Mutating a minibinder against TsaE

The target is the tRNA threonylcarbamoyladenosine biosynthesis protein TsaE.

Target sequence: MIMKSYELNSVEETLSFGQDLAKQLPEGSILCFEGDLASGKTTMIKGIVSGMMDYPQDQVNSPTFVYLNIYEGDRIVYHFDLYRLEDPDEFLAMGFDELLDEGGVTCCIEWPERMAPYLPKPYIKVKLEHLGENRRLVTVLECGHEKI

Starting minibinder: MSPRERQIRRYLKILYRAARRAVKDDPELVEEIRRLFEENLDDPESFAEVVKALKEIFKERGVKNPRSEAVIEWAEDVLDNIKSR

Computed backbone of the complex, before any changes:
Amino acid sequence: MIMKSYELNSVEETLSFGQDLAKQLPEGSILCFEGDLASGKTTMIKGIVSGMMDYPQDQVNSPTFVYLNIYEGDRIVYHFDLYRLEDPDEFLAMGFDELLDEGGVTCCIEWPERMAPYLPKPYIKVKLEHLGENRRLVTVLECGHEKI
Amino acid sequence: MSPRERQIRRYLKILYRAARRAVKDDPELVEEIRRLFEENLDDPESFAEVVKALKEIFKERGVKNPRSEAVIEWAEDVLDNIKSR
């Protein structure tokens, strides 16, 4: 298990980090974003989508009220924002669990703790912490792999 | 097709799967849901009409369980989001 941390000092650096991360992601990766409101999660997801396909960046926004945006180009990204999810069973009722099992699709999940009983493994944790002003610490960690 | 229209088409496909799941033990309802979506599945302009028809089917058939309620609530939230954009 390898944990890597990086300091990001602007919106542009957060976007670029997301773009670079996208090029390293295996097919079917599930990314779980941890961080408070305005920590840069959605900005990084904008970067990830732009690193995977030609997609209008201004249309990559947090889907807080509908839980899910879908970005389709040469690739497909499911962007979940579970901030409003009060009952994890609603996630199952929507069939969103089936979307997490679709091969070849990247999933970006904001507020993953709201679906905790149903969070699949393995996943990549992307933690964003405020360091003041426009500075962030991003930590990337692979989670859910069994140790031998 | 625009990125927005492609997204709405995907919402229709997700709504179809969720609606089928909500009635999975009733073959007549599964077939009724299939017919509703078959005509509309690739048409993003039909989302509002599909939601309306789905609500009528659930009301007329007495479908009221946690899955059916969550599906309708989500569909209405999506519809509101489409209109506000």

Every structure and every effect on binding described here is a computed prediction, not a measurement.

Round 1. After R9Q+R67D, the binder is predicted to show a large loss in affinity relative to the starting design, which serves as the template. Binder R9 forms a salt bridge with target E72, whereas Q9 finds no lasting partner, and D67 only grazes the target A93 against which the arginine rests. Binder R6 also loses its hydrogen bond to the target backbone, and binder Y11 and I14 come away from target I70 and L99, suggesting that helix 1 loosens as a whole.

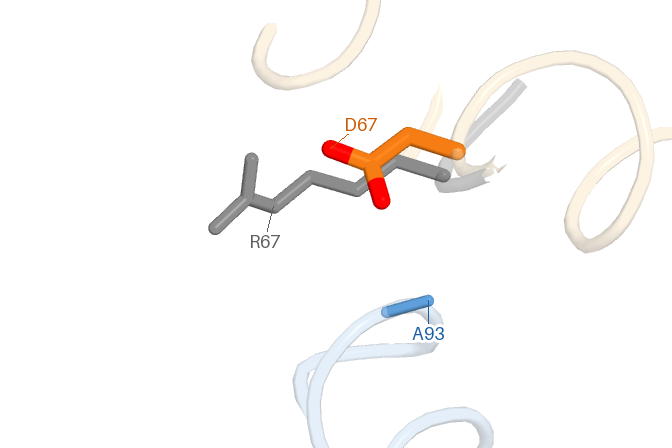
R67D beside target A93, with the old side chain in gray, the new one in orange and the target in blue. Throughout, dashed lines are the polar contacts of just the one model drawn; a bond that most other predictions lack is treated as absent in the text.

Round 2. Carrying K13E+R67D+S68A, the design is expected to be a stronger binder than the template. Binder positions 13 and 68 make no stable target contact before or after. This time D67 stays against target A93, and binder E73 no longer lies close to the like charge of target E90. Reduced repulsion may contribute, though no mutation can be credited alone. Since D67 is tolerated here, R9Q becomes the likelier cause of the previous loss. The triple mutant is the new template.

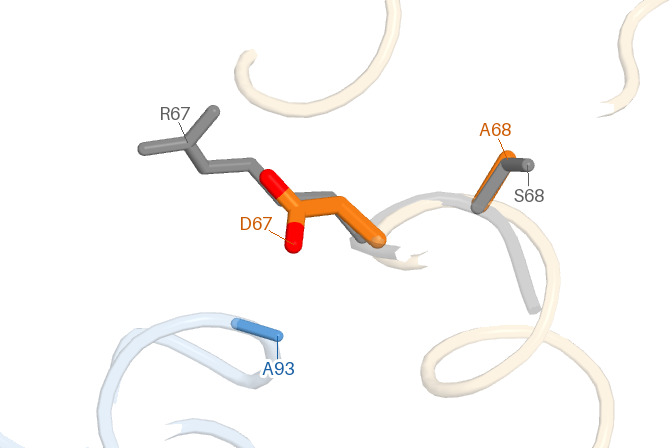
R67D and S68A, shown with target A93.

Round 3. Y11L+D67Y+W74V is a large predicted loss for binding. In the template, binder Y11 hydrogen-bonds to target N69 and the L68 backbone while leaning on I70. Binder W74 hydrogen-bonds to the backbone of target V66 and nestles among V66, Y67, M94 and F96. Leucine and valine offer less surface and no side-chain hydrogen bonds, which may explain why the variant cannot be placed reliably. The tyrosine introduced opposite target A93 may also play a part.

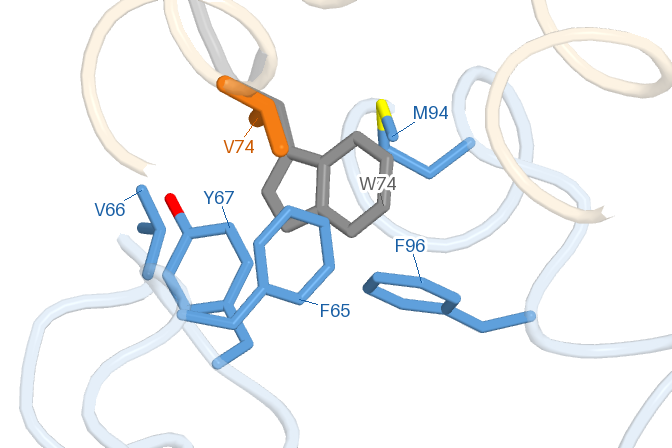
W74V among target F65, V66, Y67, M94 and F96.

Round 4. The modelled complex between the target and the N81H+R85Q variant is tighter than that of the template. On helix 4, binder H81 keeps the asparagine's contact with target V66 and adds a hydrogen bond to target N69. Binder position 85, in the terminal loop, has no regular partner in either form. The gain therefore plausibly comes from the imidazole ring, which combines a flat face with polar edges. Both mutations join the template.

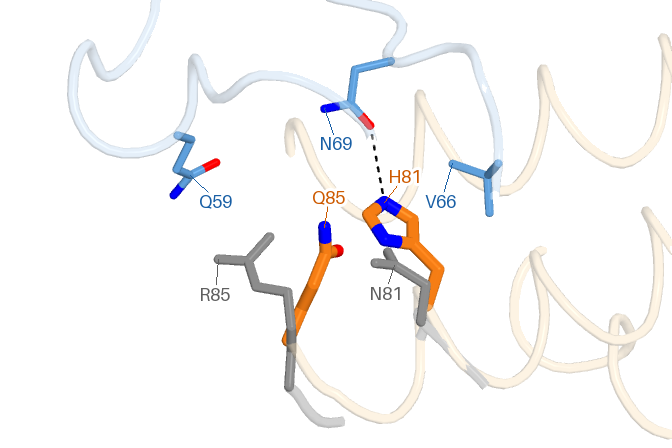
N81H and R85Q with target Q59, V66 and N69.

Round 5. In this model, P3R+K83R appears to leave the binder worse at binding the target. Like the proline, R3 at the start of helix 1 lies against target Y55 and P56, and it adds a hydrogen bond to the backbone of target D54. Binder position 83 stays out of contact. Binder R10 gains a salt bridge with target E102, but binder Q7 stops packing against target I70, and the new polar contacts seem not to compensate.

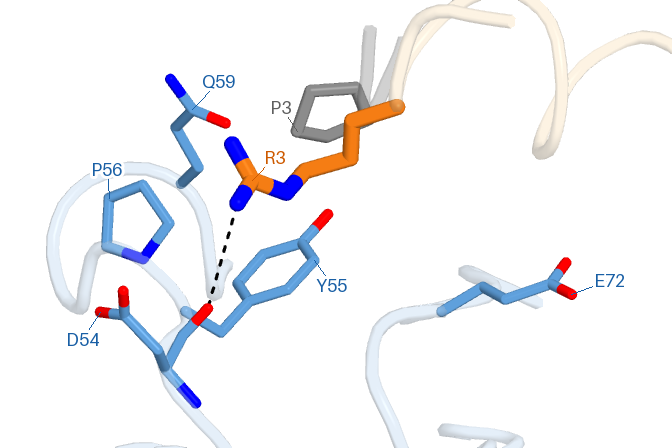
P3R near target D54, Y55 and P56.

Round 6. After P3R+P66R, the binder is expected to show a large loss in affinity relative to the template. Binder R3 again rests on target Y55 and P56, and binder Q7 again loses its packing with target I70. On helix 4, R66 forms a salt bridge with target D87 where the proline has no stable contact. These contacts do not explain the size of the loss, although both prolines may help to define the starts of their helices.

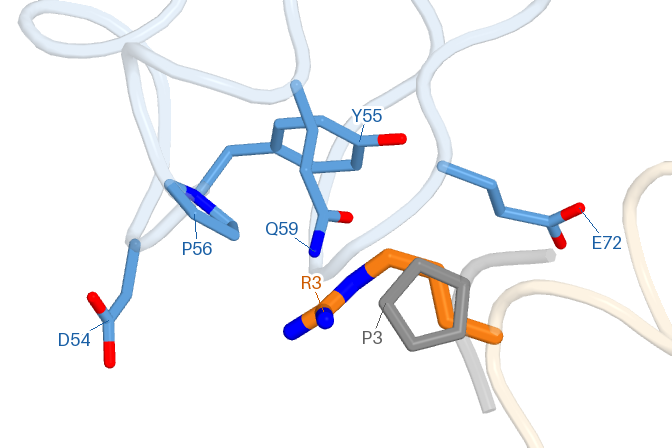
P3R with target Y55, P56 and Q59.

Round 7. Carrying R17F+H81E, the design is predicted to be a much weaker binder than the template. Phenylalanine cannot keep the salt bridge from binder R17 to target E98, and glutamate puts a charge where the binder's H81 ring meets target V66 and N69. No dependable binding mode emerges, so either mismatch, or both, may be responsible.

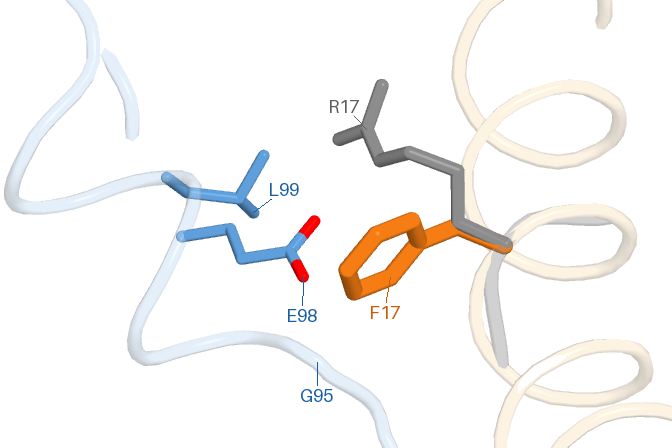
R17F, overlaid on the template's pose, with target G95, E98 and L99.

Round 8. Q7K+Y11K+R21E is computed to be a severe loss for binding. In the template, binder Q7 and Y11 hydrogen-bond along the target strand from L68 to I70. Binder R21 pairs with target D97 and E98 and donates a hydrogen bond to the backbone of target L92. Glutamate would presumably be repelled there, and flexible lysines may fit the strand poorly, but the variant's position is too uncertain to show this.

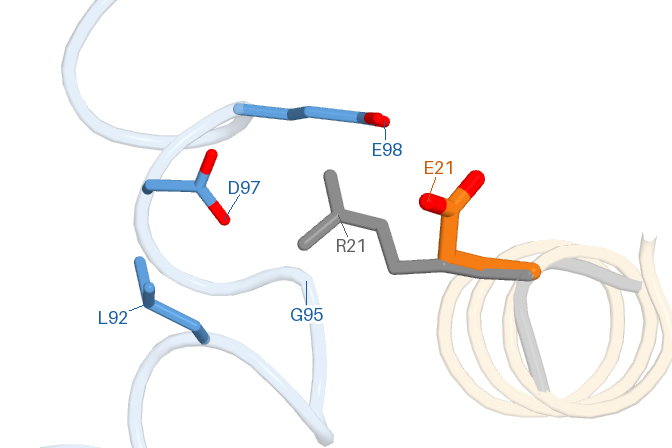
R21E, superimposed on the template's pose, with target L92, G95, D97 and E98.

Round 9. The complex between the target and the P3R+K24E+E39A variant is predicted to hold less tightly than that of the template. Binder positions 24, in a loop, and 39, on helix 2, do not engage the target in either form. Binder R3 still meets target Y55 and P56. As in round 5, binder R10 gains target E102 while binder Q7 loses its packing on target I70, which casts suspicion on the shared P3R.

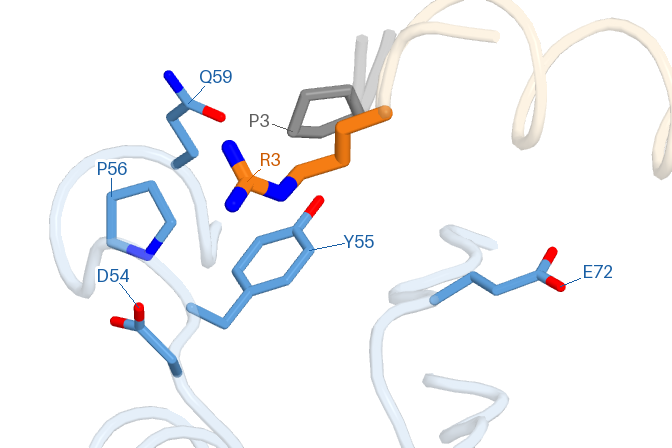
P3R alongside target D54, Y55, P56 and Q59.

Round 10. In this model, D77L+H81Y appears to leave the binder far worse at binding the target. Binder D77 only brushes target F65 and V66, so leucine might seem a reasonable neighbour for them, and tyrosine, like H81, offers a ring with a polar group. Yet the variant has no well-defined placement, a result the template's contacts do not explain.

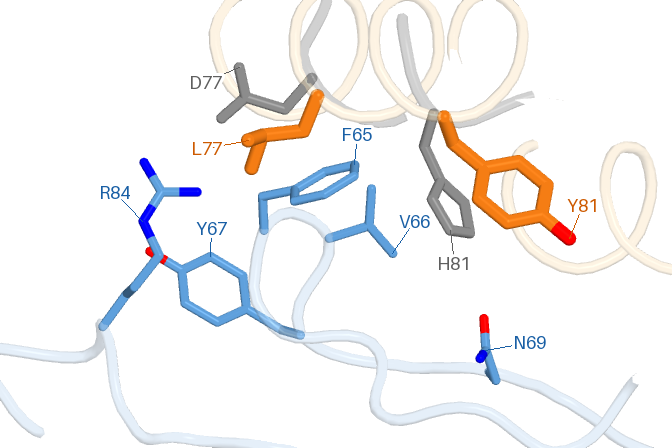
D77L and H81Y with target F65, V66, Y67, N69 and R84.

Round 11. After R6N+Q7L, the binder shows a steep loss in predicted affinity relative to the template. Binder R6 lies along target E72, a contact the shorter asparagine does not maintain. Binder L7 still touches target I70 but lacks the amide with which glutamine hydrogen-bonds to that residue's backbone. Binder Y11 also slips off target I70. A new salt bridge from binder R17 to target E102 apparently cannot make up for the poorer fit to the strand.

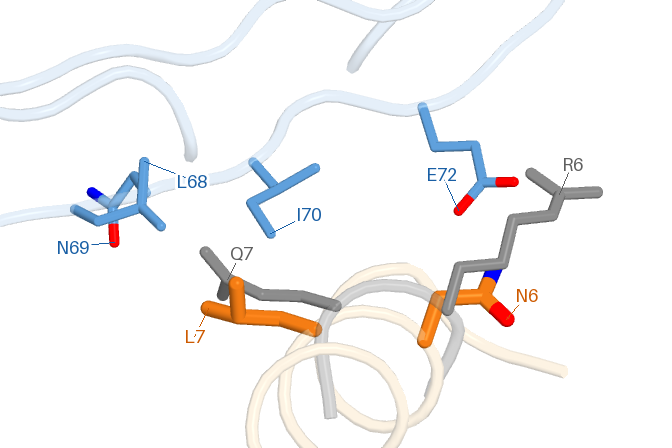
R6N and Q7L with target L68, N69, I70 and E72.

Round 12. Carrying P3L+R17W+D67W, the design is expected to be a far weaker binder than the template. The mutations replace the proline resting on target Y55 and P56, remove the charge paired with target E98, and put a bulky ring opposite target A93. The new contacts cannot be assigned with confidence, but the parallel with round 7 suggests that binder R17 matters.

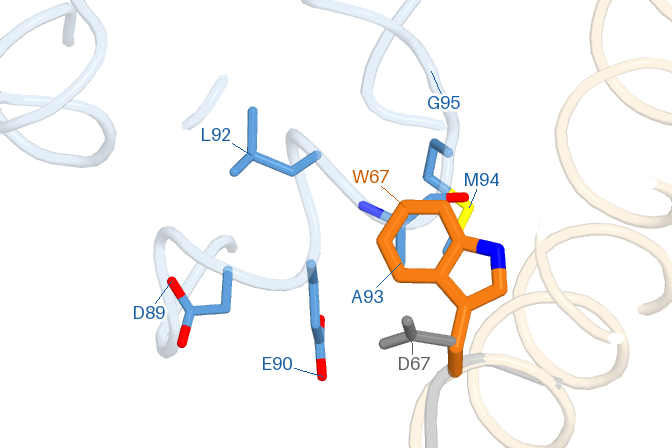
D67W, laid onto the template's pose, with target E90, L92, A93 and M94.

Round 13. P3R+A70I+D77M is a large computed loss for binding. Binder A70 sits just at the edge of contact with target A93 and M94, and a larger, branched side chain could crowd this part of helix 4. The variant has no reliable pose and also carries the suspect P3R, so the separate effects remain unresolved.

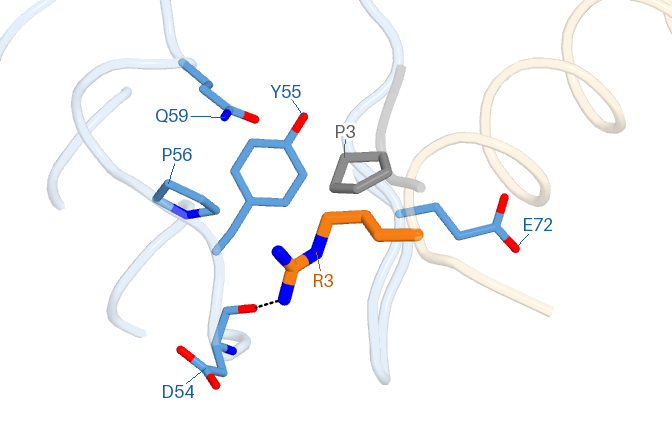
P3R with target Y55, P56, Q59 and E72.

Round 14. The modelled complex between the target and the W74Y+H81Y variant is much less tight than that of the template. Tyrosine keeps binder position 74 aromatic, but it is smaller than tryptophan and holds its hydrogen-bond donor elsewhere. It may be unable to reach the backbone of target V66 while covering target Y67, M94 and F96. The bound arrangement is uncertain, however, and H81Y may contribute.

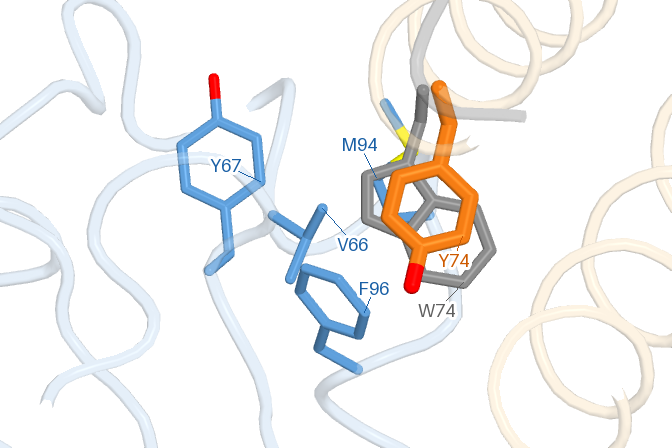
W74Y among target V66, Y67, M94 and F96.

Round 15. In this model, P3R+A70V+D77L appears to leave the binder much worse at binding the target. As in round 13, the binder loses P3 and gains a branched residue facing target A93 and M94, and no trustworthy pose results. The variant also shares D77L with round 10, so any of its mutations could be at fault.

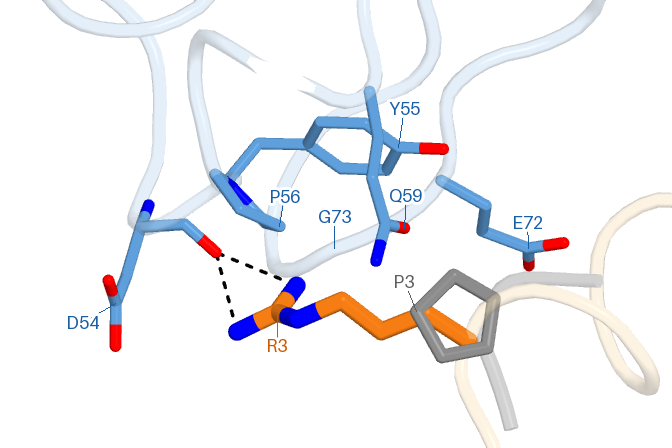
P3R with target Y55, P56, E72 and G73.

Round 16. After I72A+D77M+H81Y, the binder is predicted to show a gain in affinity over the template. Binder M77 settles against target V66 and Y67, where aspartate only skims F65 and V66. Binder Y81 preserves the histidine's packing on target V66 and hydrogen bond to target N69, while binder I14 loses contact with target F96. Flexible methionine plausibly suits this nonpolar surface, but D77M and H81Y have each appeared in losing variants, so context seems to matter. I72A, with no stable target contact before or after, may act indirectly. All three mutations are kept.

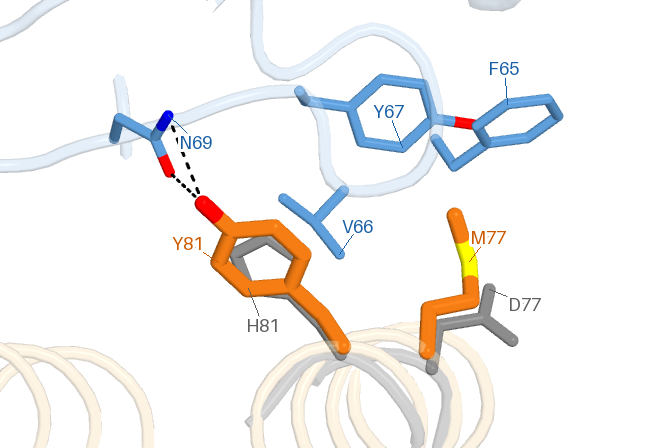
D77M and H81Y with target F65, V66, Y67 and N69.

The round 16 variant is the best design overall. It carries K13E+R67D+S68A+I72A+D77M+N81Y+R85Q relative to the starting design and is predicted to bind far better, with a confidently modelled interface.

Final sequence: MSPRERQIRRYLEILYRAARRAVKDDPELVEEIRRLFEENLDDPESFAEVVKALKEIFKERGVKNPDAEAVAEWAEMVLDYIKSQ

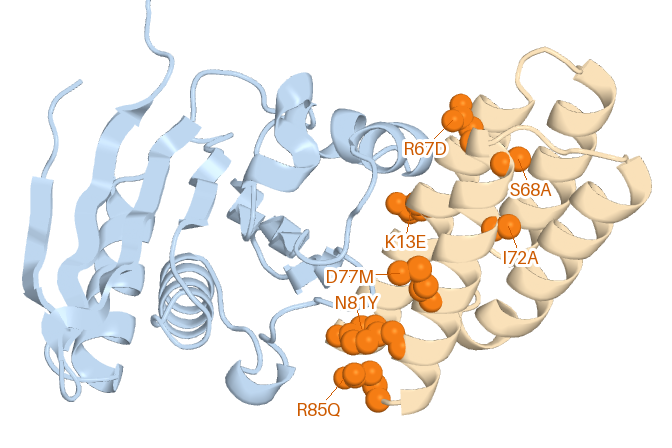
The final complex, with the target in pale blue, the binder in pale orange and the side chains that differ from the start as orange spheres.

The predictions favor a binder that meets TsaE with helices 1 and 4. On helix 1, Q7 and Y11 supply hydrogen bonds to the target strand from L68 to I70, and nonpolar I14 and A18 cover target L99 and M94. Arginines at binder positions 6, 10, 17 and 21 complement the target's acidic E72, D97, E98 and E102. On helix 4, the favored arrangement is tryptophan at 74 against target Y67, M94 and F96, methionine at 77, and a hydrogen-bonding ring at 81 that spans target V66 and N69.

The predictions disfavor variants that replace binder P3 or W74, remove the helix 1 arginines or strand hydrogen bonds, enlarge A70, or place an aromatic residue at 67 or leucine at 77. Because every mutation is tested in combination, these assignments are inferences. An added salt bridge at the rim repeatedly fails to rescue predicted binding when packing against target I70 is lost.